The target is a transcriptional regulator from Accumulibacter sp.

Target sequence (residues unprefixed): MNWPSLIQDLIGSGLTQAQIAARVDTGQSHISELYRGGRKQPGWSLGERLISLHRERCGKTEQAAA

Starting antibody Fv (heavy chain H:, light chain L:, each numbered sequentially): VH: QVQLVQSGAEVKKPGSSVKVSCKASGGTISYSTVSWVRQAPGQGLEWMGWIDPDDGVTNYAQKFQGRVIITADESSNTAYMELNSLKSEDTAVYYCAKRAYSSSFLSGSGGNSGLGIWGQGTMVTVSS VL: DIVLTQTPLSLPVSLGDQASISCRSSQSLVYGGGTTFFHWYLQKPGQSPKLLIYKVSNRASGVPDRFSGSGSGTDFTLKISRVEAEDLGVYFCSQDHPDLPYTFGAGTKLELK

Modelled complex:
Amino acid sequence: MNWPSLIQDLIGSGLTQAQIAARVDTGQSHISELYRGGRKQPGWSLGERLISLHRERCGKTEQAAA
Amino acid sequence: QVQLVQSGAEVKKPGSSVKVSCKASGGTISYSTVSWVRQAPGQGLEWMGWIDPDDGVTNYAQKFQGRVIITADESSNTAYMELNSLKSEDTAVYYCAKRAYSSSFLSGSGGNSGLGIWGQGTMVTVSS
Amino acid sequence: DIVLTQTPLSLPVSLGDQASISCRSSQSLVYGGGTTFFHWYLQKPGQSPKLLIYKVSNRASGVPDRFSGSGSGTDFTLKISRVEAEDLGVYFCSQDHPDLPYTFGAGTKLELK
């Protein structure tokens, strides 16, 4: 799983790092670390919430346009 | 393809307010932020603020803080920008614009296409 | 706010010329993951701006390959290898990282000599 790329996609949709953290119920420092590549991967529960947010935010709005 | 259709031109007096609408068609207003950008005659582009329609979070450029209200109504698929206490210097074309985004996560190719979807613009003229 | 300084502000050309437009930011635009939210827009007279190049060097859909973007950090360049009449208009650089206020350069008018 490429977590920096997943965070980059969320930011690309217009979310701030603070908004991402709030949406997935974690600290902004965790999001910042994942974005920089400072952590190898999130814990299982956080990872599932990030994938779910990415699917909701990025998976629907771009399928026809790309 | 998402398209943004804005309300028509307005002529306003100083001290009044204007509210411009921005309706998405062929897609949703949701799932990316909507920005408002204005352009005075013969001038450059000036970002006013954005809204995230999913949670209602806004961010306003400092110049407009206290005078601008940006809202979104997902049920009508429409975003709005209201500018209060109008002055002649507010005469401009007002654009809504949406981040047109394609995921790079699974494909490894390009993502975020910047402000890729623009409304046609709404001319607001402020004169006495 | 991040200031984007475009040069030149006016660029007279003949059709078929190469054109080069510079944009410099007041601070580095490199963020986490190495991604740079820096873009170029073209606005033709009487039209809305149109996204031309996104994330420094990626052409938007339908943009001809005579357009190329490059740069990193604080220095960015848009090049047109052979200017055509449809390329005339005002070019804006922009940065739009959501954690920051969005900003635009002042614009470069590409016009015939």
């Amino acid at each position: 799983m490429n977590w920096p790329s997943l965070i980059q996609d969320l930011i690309g949709s217009g979310l701030t790092q603070a908004q991402i953290a709030a949406r997935v119920d974690t600290g902004q420092s965790h999001i910042s670390e994942l974005y920089r590549g400072g952590r190898k991967q999130p814990g299982w529960s956080l990872g599932e919430r990030l994938i779910s947010l990415h699917r909701e935010r990025c998976g629907k709005t771009e399928q026809a346009a790309a | 393809q998402v398209q943004l259709v804005q309300s028509g031109a307005e002529v306003k007096k100083p001290g009044s307010s204007v509210k411009v609408s921005c309706k998405a068609s062929g897609g949703t207003i949701s799932y990316s932020t909507v920005s408002w950008v204005r352009q005075a005659p013969g001038q450059g582009l000036e970002w006013m603020g954005w809204i995230d329609p999913d949670d209602g979070v806004t961010n306003y450029a400092q110049k407009f803080q206290g005078r601008v209200i940006i809202t979104a109504d997902e049920s009508s698929n429409t975003a709005y920008m209201e500018l209060n206490s109008l002055k002649s210097e507010d005469t401009a074309v007002y654009y809504c614009a949406k981040r047109a985004y394609s995921s790079s996560f699974l494909s490894g190719s390009g993502g975020n296409s910047g402000l890729g979807i623009w409304g046609q613009g709404t001319m607001v003229t402020v004169s006495s | 706010d991040i200031v984007l300084t475009q040069t030149p502000l006016s660029l007279p050309v003949s059709l078929g010329d190469q054109a080069s437009i510079s944009c410099r930011s007041s601070q580095s635009l490199v963020y986490g993951g190495g991604t740079t939210f820096f873009h170029w827009y073209l606005q033709k007279p009487g039209q809305s701006p149109k996204l031309l190049i996104y994330k420094v060097s990626n052409r938007a859909s339908g943009v001809p390959d005579r357009f190329s973007g490059s740069g990193s950090g604080t220095d960015f360049t848009l090049k047109i290898s052979r200017v055509e009449a449809e390329d005339l208009g005002v070019y804006f650089c922009s940065q739009d990282h959501p954690d920051l206020p969005y900003t635009f350069g002042a614009g470069t008018k590409l016009e015939l000599k």

Every structure and binding outcome here comes from computation rather than experiment.

Problem: Relative to the starting parent sequence, would H:Thr33Ile + H:Ser102Gly + H:Ser103Thr be expected to raise or lower binding?

Solution: Lower it sharply, most likely. In the parent, H:Thr33 hydrogen-bonds backbone to backbone with Ser13 and rests against Gly14, H:Ser102 grazes Glu62, and H:Ser103 hydrogen-bonds to Asp9. The variant cannot be placed reliably, leaving the responsible mutation unclear.

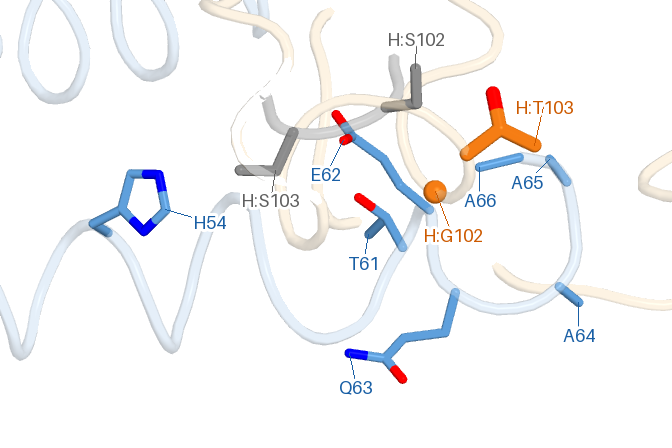
H:Ser103Thr + H:Ser102Gly overlaid on the parent pose near His54 and Glu62, with old side chains gray, new ones orange and target residues blue. In every panel, a dashed line is a polar contact in that particular model; only those that persist from model to model count as bonds in the text.

Problem: What would you expect from H:Ser32Asn + H:Thr33Leu + H:Ser104Arg?

Solution: Expect much weaker binding, with no dependable pose. H:Ser32 and H:Thr33 lie against Ser13 and Gly14, while H:Ser104 holds Asp9 through backbone and side chain. Arginine could pair with aspartate, but these close contacts may leave little room for bulk.

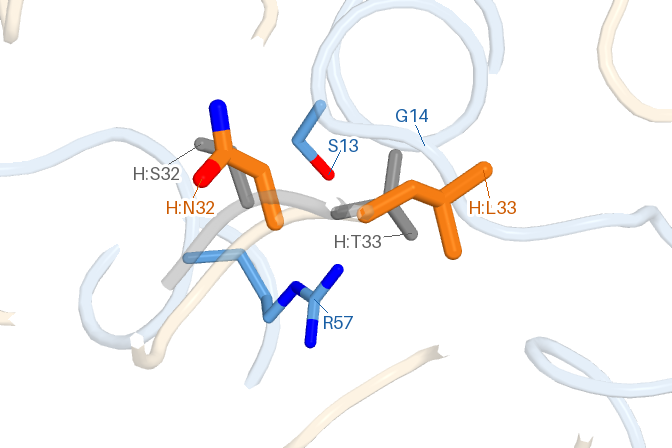
H:Thr33Leu + H:Ser32Asn beside Ser13, Gly14 and Arg57.

Problem: If H:Ser32Tyr + L:Gly32Glu were the only difference from the parent sequence, would binding remain the same?

Solution: No, predicted binding falls steeply, and the pose is uncertain. Tyrosine may crowd Ser13, where serine fitted. L:Gly32 hydrogen-bonds to Tyr35 through its backbone, an arrangement that may need glycine's flexibility.

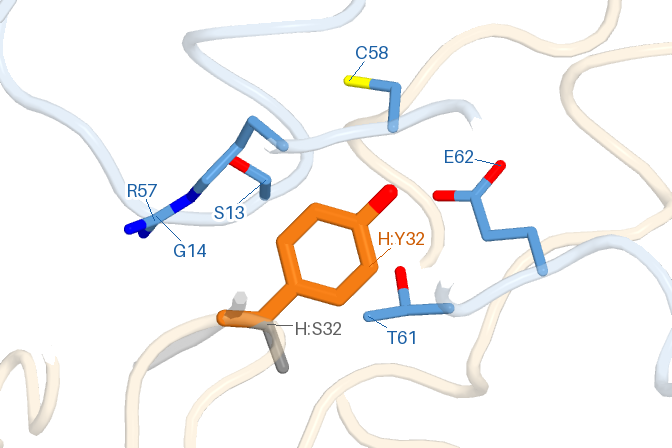
H:Ser32Tyr overlaid on the parent pose near Ser13, Gly14 and Arg57.

Problem: Would H:Thr33Ser + H:Ser104Thr raise or lower binding?

Solution: Lower it greatly, the prediction says. One mutation removes a methyl group beside Gly14, and the other adds one beside Asp9. Both keep their hydroxyls, so exact shape may matter, though no reliable pose confirms this.

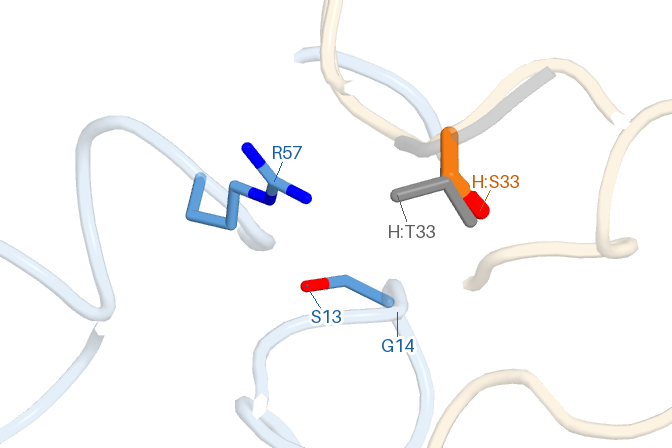
H:Thr33Ser overlaid on the parent pose near Ser13, Gly14 and Arg57.

Problem: What would you expect from H:Thr33Phe + H:Asp55Asn + L:Pro98Leu?

Solution: Expect far weaker binding, without a settled pose. Phenylalanine adds bulk near Gly14, and asparagine removes the charge that paired H:Asp55 with Arg23. Leucine replaces a rigid proline nestled against Ile11, Gly14, Leu15 and Thr16. Any of these could contribute.

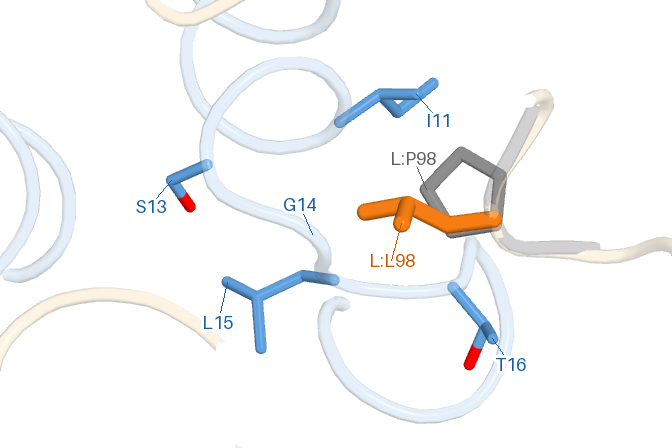
L:Pro98Leu overlaid on the parent pose near Ile11, Gly14, Leu15 and Thr16.

Problem: With only H:Tyr101Asn + H:Phe105Tyr + H:Asn112Val applied, would binding remain the same?

Solution: No, predicted binding increases, and this variant becomes the parent sequence. H:Tyr101 lay against Asp9, Gly12 and Cys58; the smaller asparagine touches Ser13 and hydrogen-bonds to the Arg57 backbone. H:Tyr105 keeps a ring against Met1, Leu6 and His54, while H:Val112 only brushes the target's tail. Nearby, H:Arg99 gains packing against Gly12 and Ser13, and H:Ser113 bonds to the Gly12 backbone. The heavy chain's third loop seems better seated, though no single mutation can take the credit.

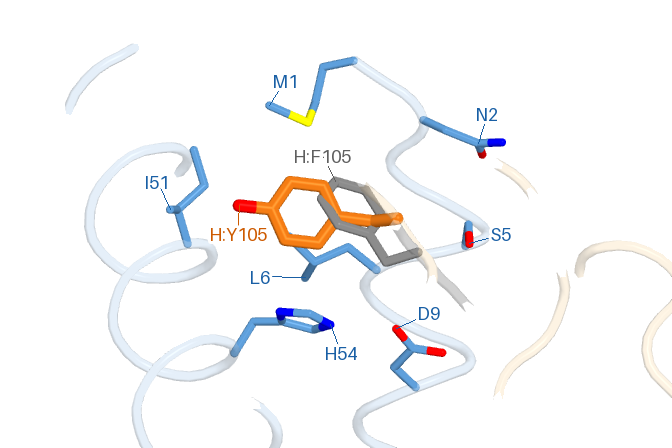
H:Phe105Tyr among Met1, Ser5, Leu6 and His54.

Problem: Relative to the new parent sequence, would L:Gly32Phe + L:His97Asn raise or lower binding?

Solution: Lower it sharply, as modelled. Phenylalanine reaches Arg36, but asparagine loses histidine's packing against Ile11 and hydrogen bond to Tyr35. L:Gly33 also loses its backbone bonds to Gln8 and Tyr35, so the new contact apparently cannot repay the disruption.

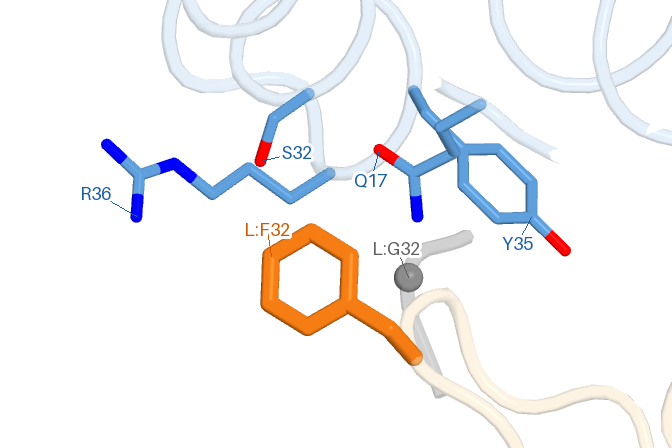
L:Gly32Phe near Tyr35 and Arg36.

Problem: What would you expect from H:Ala100Glu + L:His97Tyr?

Solution: Expect much weaker binding and no trustworthy pose. Glutamate brings length and charge where alanine just skims Gly12 and Ser13. Tyrosine may be too long to reproduce histidine's contacts with Ile11 and Tyr35.

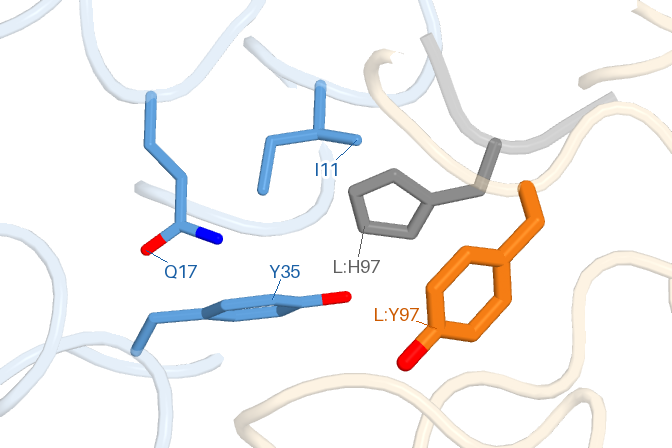
L:His97Tyr overlaid on the parent pose near Ile11, Gln17 and Tyr35.

Problem: If H:Ser102Gly + H:Gly116Arg were the only difference, would binding remain the same?

Solution: No, it is predicted to increase, and both mutations join the parent sequence. H:Gly116 had no steady contact, whereas the long, positive arginine forms a salt bridge with Glu62. Position H:102 remains marginal, and H:Tyr105 gains hydrogen bonds to the Asn2 and Leu6 backbones. Charge pairing is a plausible cause, though glycine may also help the loop settle.

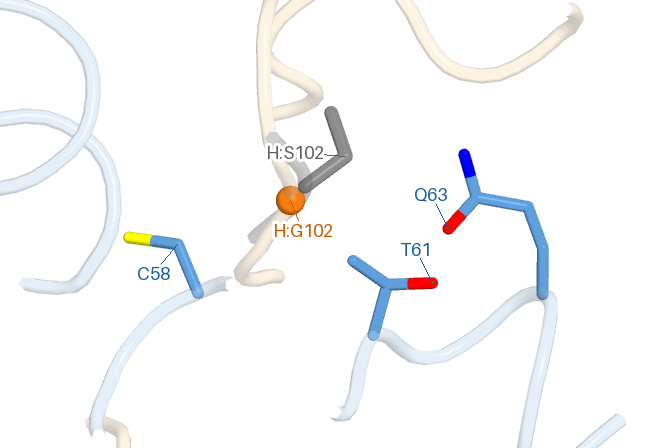
H:Ser102Gly near Cys58, Thr61 and Gln63.

Problem: Would H:Tyr31Leu + H:Ser104Ile + L:Tyr31Val raise or lower binding?

Solution: Expect it to drop steeply, with placement uncertain. H:Tyr31 leans on Glu56 and bonds through its backbone to Arg57, while L:Tyr31 only grazes Tyr35. Isoleucine cannot supply the hydroxyl that H:Ser104 offers Asp9, a plausible part of the loss.

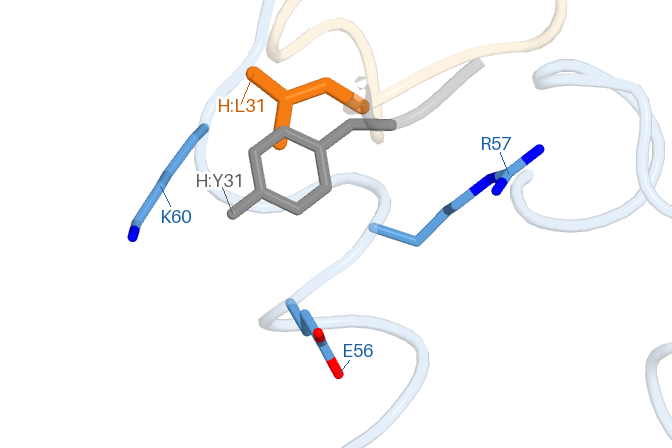
H:Tyr31Leu overlaid on the parent pose near Glu56, Arg57 and Lys60.

Problem: What would you expect from H:Gly108Arg + L:Gly32Glu?

Solution: Expect far weaker binding and an unresolved pose. Contacts explain little, since H:Gly108 has no steady partner and L:Gly32 only brushes Tyr35 and Arg36. Either glycine may support its loop's shape.

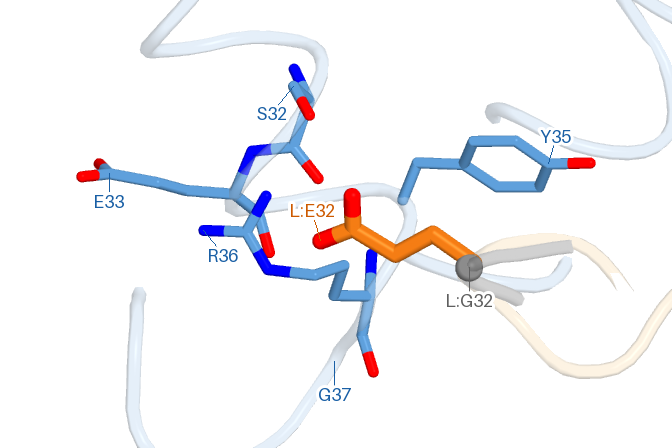
L:Gly32Glu overlaid on the parent pose near Glu33, Tyr35 and Arg36.

Problem: With only H:Tyr105Glu + H:Gly111Ala applied, would binding remain the same?

Solution: Yes, predicted binding is about the same, and the parent sequence stays. Glutamate gives up tyrosine's packing and hydrogen bonds, merely grazing Met1, while H:111 still skims Asp9. The contacts do not explain this tolerance, which suggests the ring matters less than it appears to.

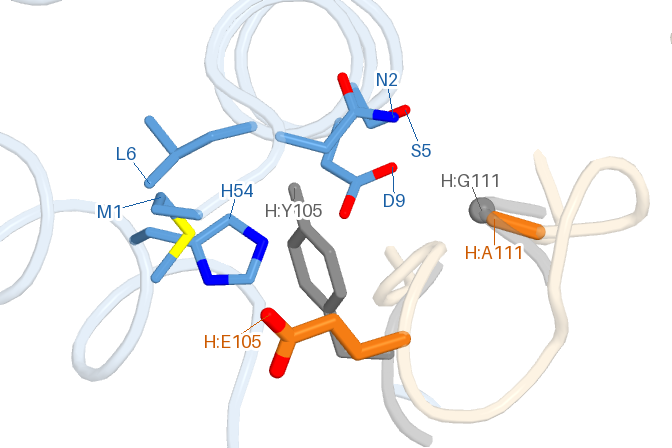
H:Tyr105Glu + H:Gly111Ala near Met1, Leu6, Asp9 and His54.

Problem: Would H:Trp50Ser + H:Gly102Lys + H:Ser109Thr be expected to raise or lower binding?

Solution: Lower it, most likely. Serine cannot reach Thr16 as tryptophan did, and nearby H:Asp52 and H:Asp55 lose their hydrogen bonds to Gln19. Lysine only brushes Cys58 and Lys60, and H:109 stays out of contact. Gains elsewhere, including a bond from H:Arg99 to the Ile11 backbone, apparently fall short.

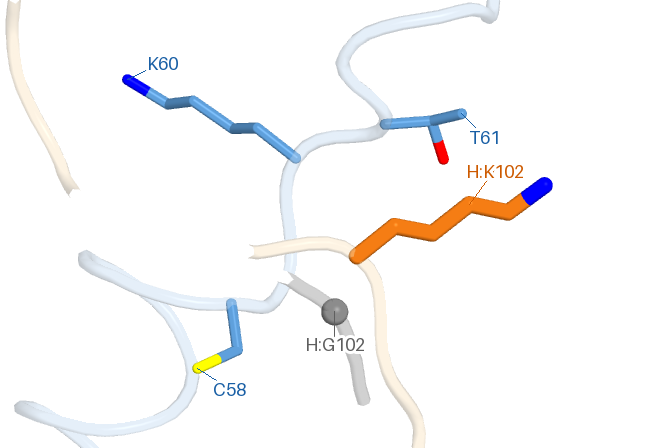
H:Gly102Lys near Cys58, Lys60 and Thr61.

Problem: What would you expect from H:Ser32Asp + H:Arg99Glu + H:Gly111Pro?

Solution: Expect much weaker binding, with no credible pose. H:Arg99 lies along Gly12, Ser13 and Gly14 and hydrogen-bonds to the Gly12 backbone. Exposed carbonyls at this helix end should suit a positive donor better than glutamate or a nearby aspartate. Proline may also constrain the loop near Asp9.

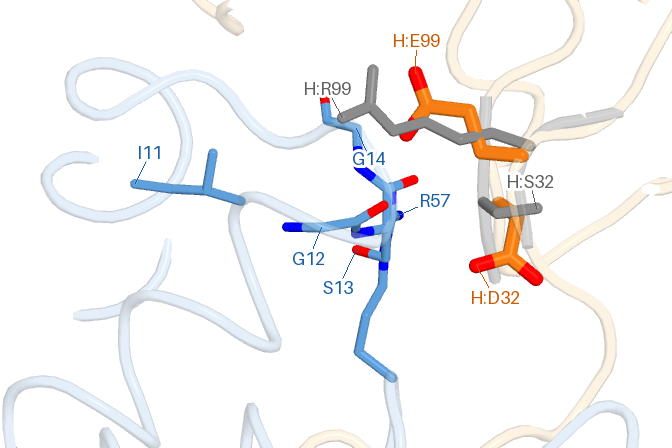
H:Arg99Glu + H:Ser32Asp overlaid on the parent pose near Gly12, Ser13 and Gly14.

Problem: If H:Asp52His + L:Thr35Leu were the only difference, would binding remain the same?

Solution: No, computed binding falls greatly, and the pose is doubtful. H:Asp52 hydrogen-bonds to Gln19 and pairs with Arg57, but histidine lacks its negative charge. Leucine lacks the hydroxyl with which L:Thr35 holds Gln8. Either loss could matter.

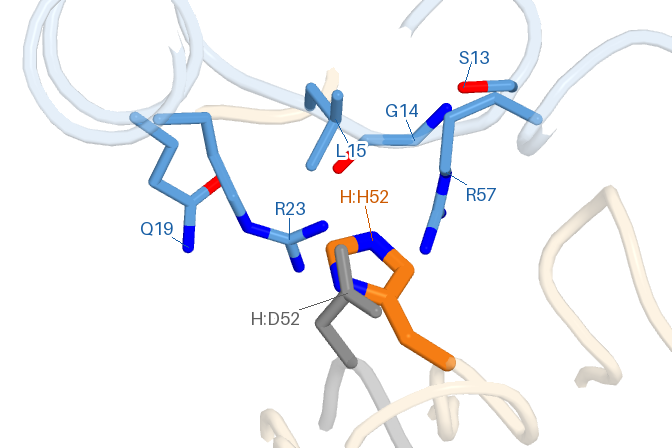
H:Asp52His near Gln19, Arg23 and Arg57.

Problem: Would H:Tyr31Trp + H:Asp54Glu + H:Arg99Thr raise or lower binding?

Solution: Lower it sharply, by prediction, leaving no firm pose. Threonine is probably too short to replace arginine along Gly12 to Gly14. The other mutations preserve chemistry but add size, possibly disturbing the packing against Glu56 and the salt bridge to Arg57.

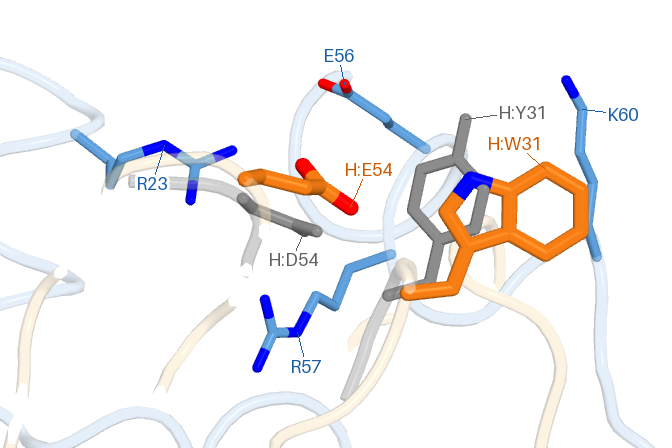
H:Tyr31Trp + H:Asp54Glu overlaid on the parent pose near Arg23, Glu56 and Arg57.

Problem: What would you expect from H:Gly102Asn + H:Ser103Trp + H:Gly110Ser?

Solution: Expect far weaker binding. Tryptophan settles against His54 and Gly59, while H:102 stays marginal and H:110 has no steady partner. H:Arg99 trades packing against Gly12 for a bond to the Ile11 backbone, and H:Tyr105 trades its Asn2 and Leu6 bonds for one to Asp9. Bulk may distort the loop, but these exchanges hardly explain so large a loss.

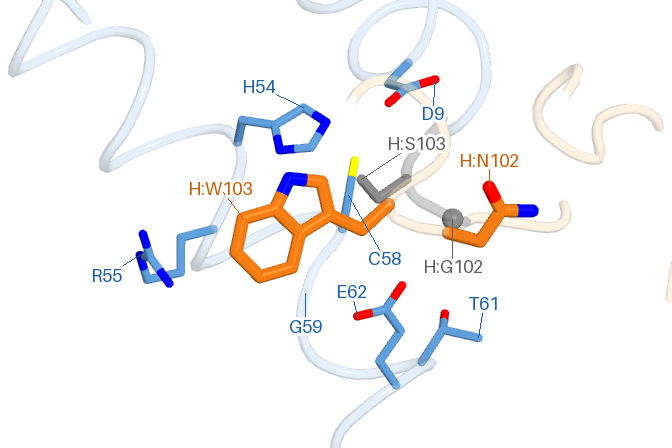
H:Ser103Trp + H:Gly102Asn near Asp9, His54, Cys58 and Gly59.

Problem: With only H:Ser109Gly + L:Gly32Glu applied, would binding remain the same?

Solution: No, predicted binding decreases greatly, and the pose shifts. L:Glu32 meets Thr16, whereas glycine sat by Tyr35 and Arg36. H:109 remains out of contact, but H:Tyr31 leaves Glu56 and H:Tyr105 loses its Asn2 and Leu6 bonds. Every variant replacing L:Gly32 fares far worse, which implicates that position, although none changes it alone.

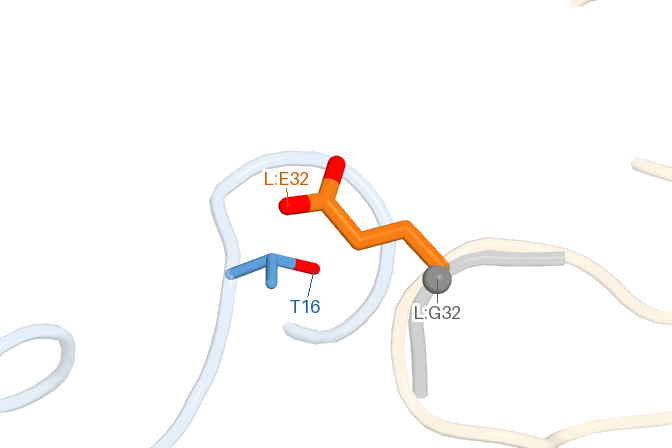
L:Gly32Glu beside Thr16, with the parent overlaid on the new pose.

The best design carries H:Tyr101Asn + H:Ser102Gly + H:Phe105Tyr + H:Asn112Val + H:Gly116Arg and is predicted to bind far better than the start.

Final sequence: VH: QVQLVQSGAEVKKPGSSVKVSCKASGGTISYSTVSWVRQAPGQGLEWMGWIDPDDGVTNYAQKFQGRVIITADESSNTAYMELNSLKSEDTAVYYCAKRANGSSYLSGSGGVSGLRIWGQGTMVTVSS VL: DIVLTQTPLSLPVSLGDQASISCRSSQSLVYGGGTTFFHWYLQKPGQSPKLLIYKVSNRASGVPDRFSGSGSGTDFTLKISRVEAEDLGVYFCSQDHPDLPYTFGAGTKLELK

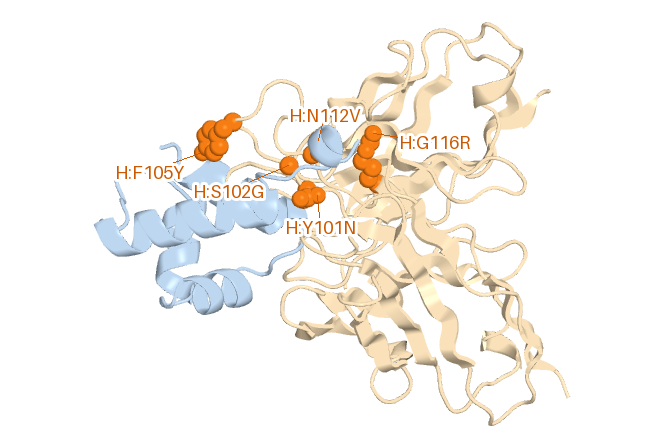
The final complex, with the target pale blue, the binder pale orange and side chains that differ from the start as orange spheres.

The predictions favor a close fit around the target's Ile11 to Thr16 stretch: small H:Ser32 and H:Thr33, a long positive donor at H:Arg99, and rings at H:Trp50, L:Phe37, L:His97 and L:Pro98. Around it, they favor aspartates at H:52, H:54 and H:55 facing Gln19 and Arg57, L:Asp99 facing Gln17, and hydroxyls at H:104 and L:35 for Asp9 and Gln8.

The predicted gains come from the heavy chain's third loop, in combinations that place a compact polar residue at H:101 and an arginine at H:116 within reach of Glu62. The ring at H:105 appears dispensable. The predictions argue against crowding Ser13 and Gly14, removing charged or hydrogen-bonding partners of Asp9, Gln19 and Arg57, and replacing L:Gly32. Because every variant combines mutations, each of these positional preferences remains an inference.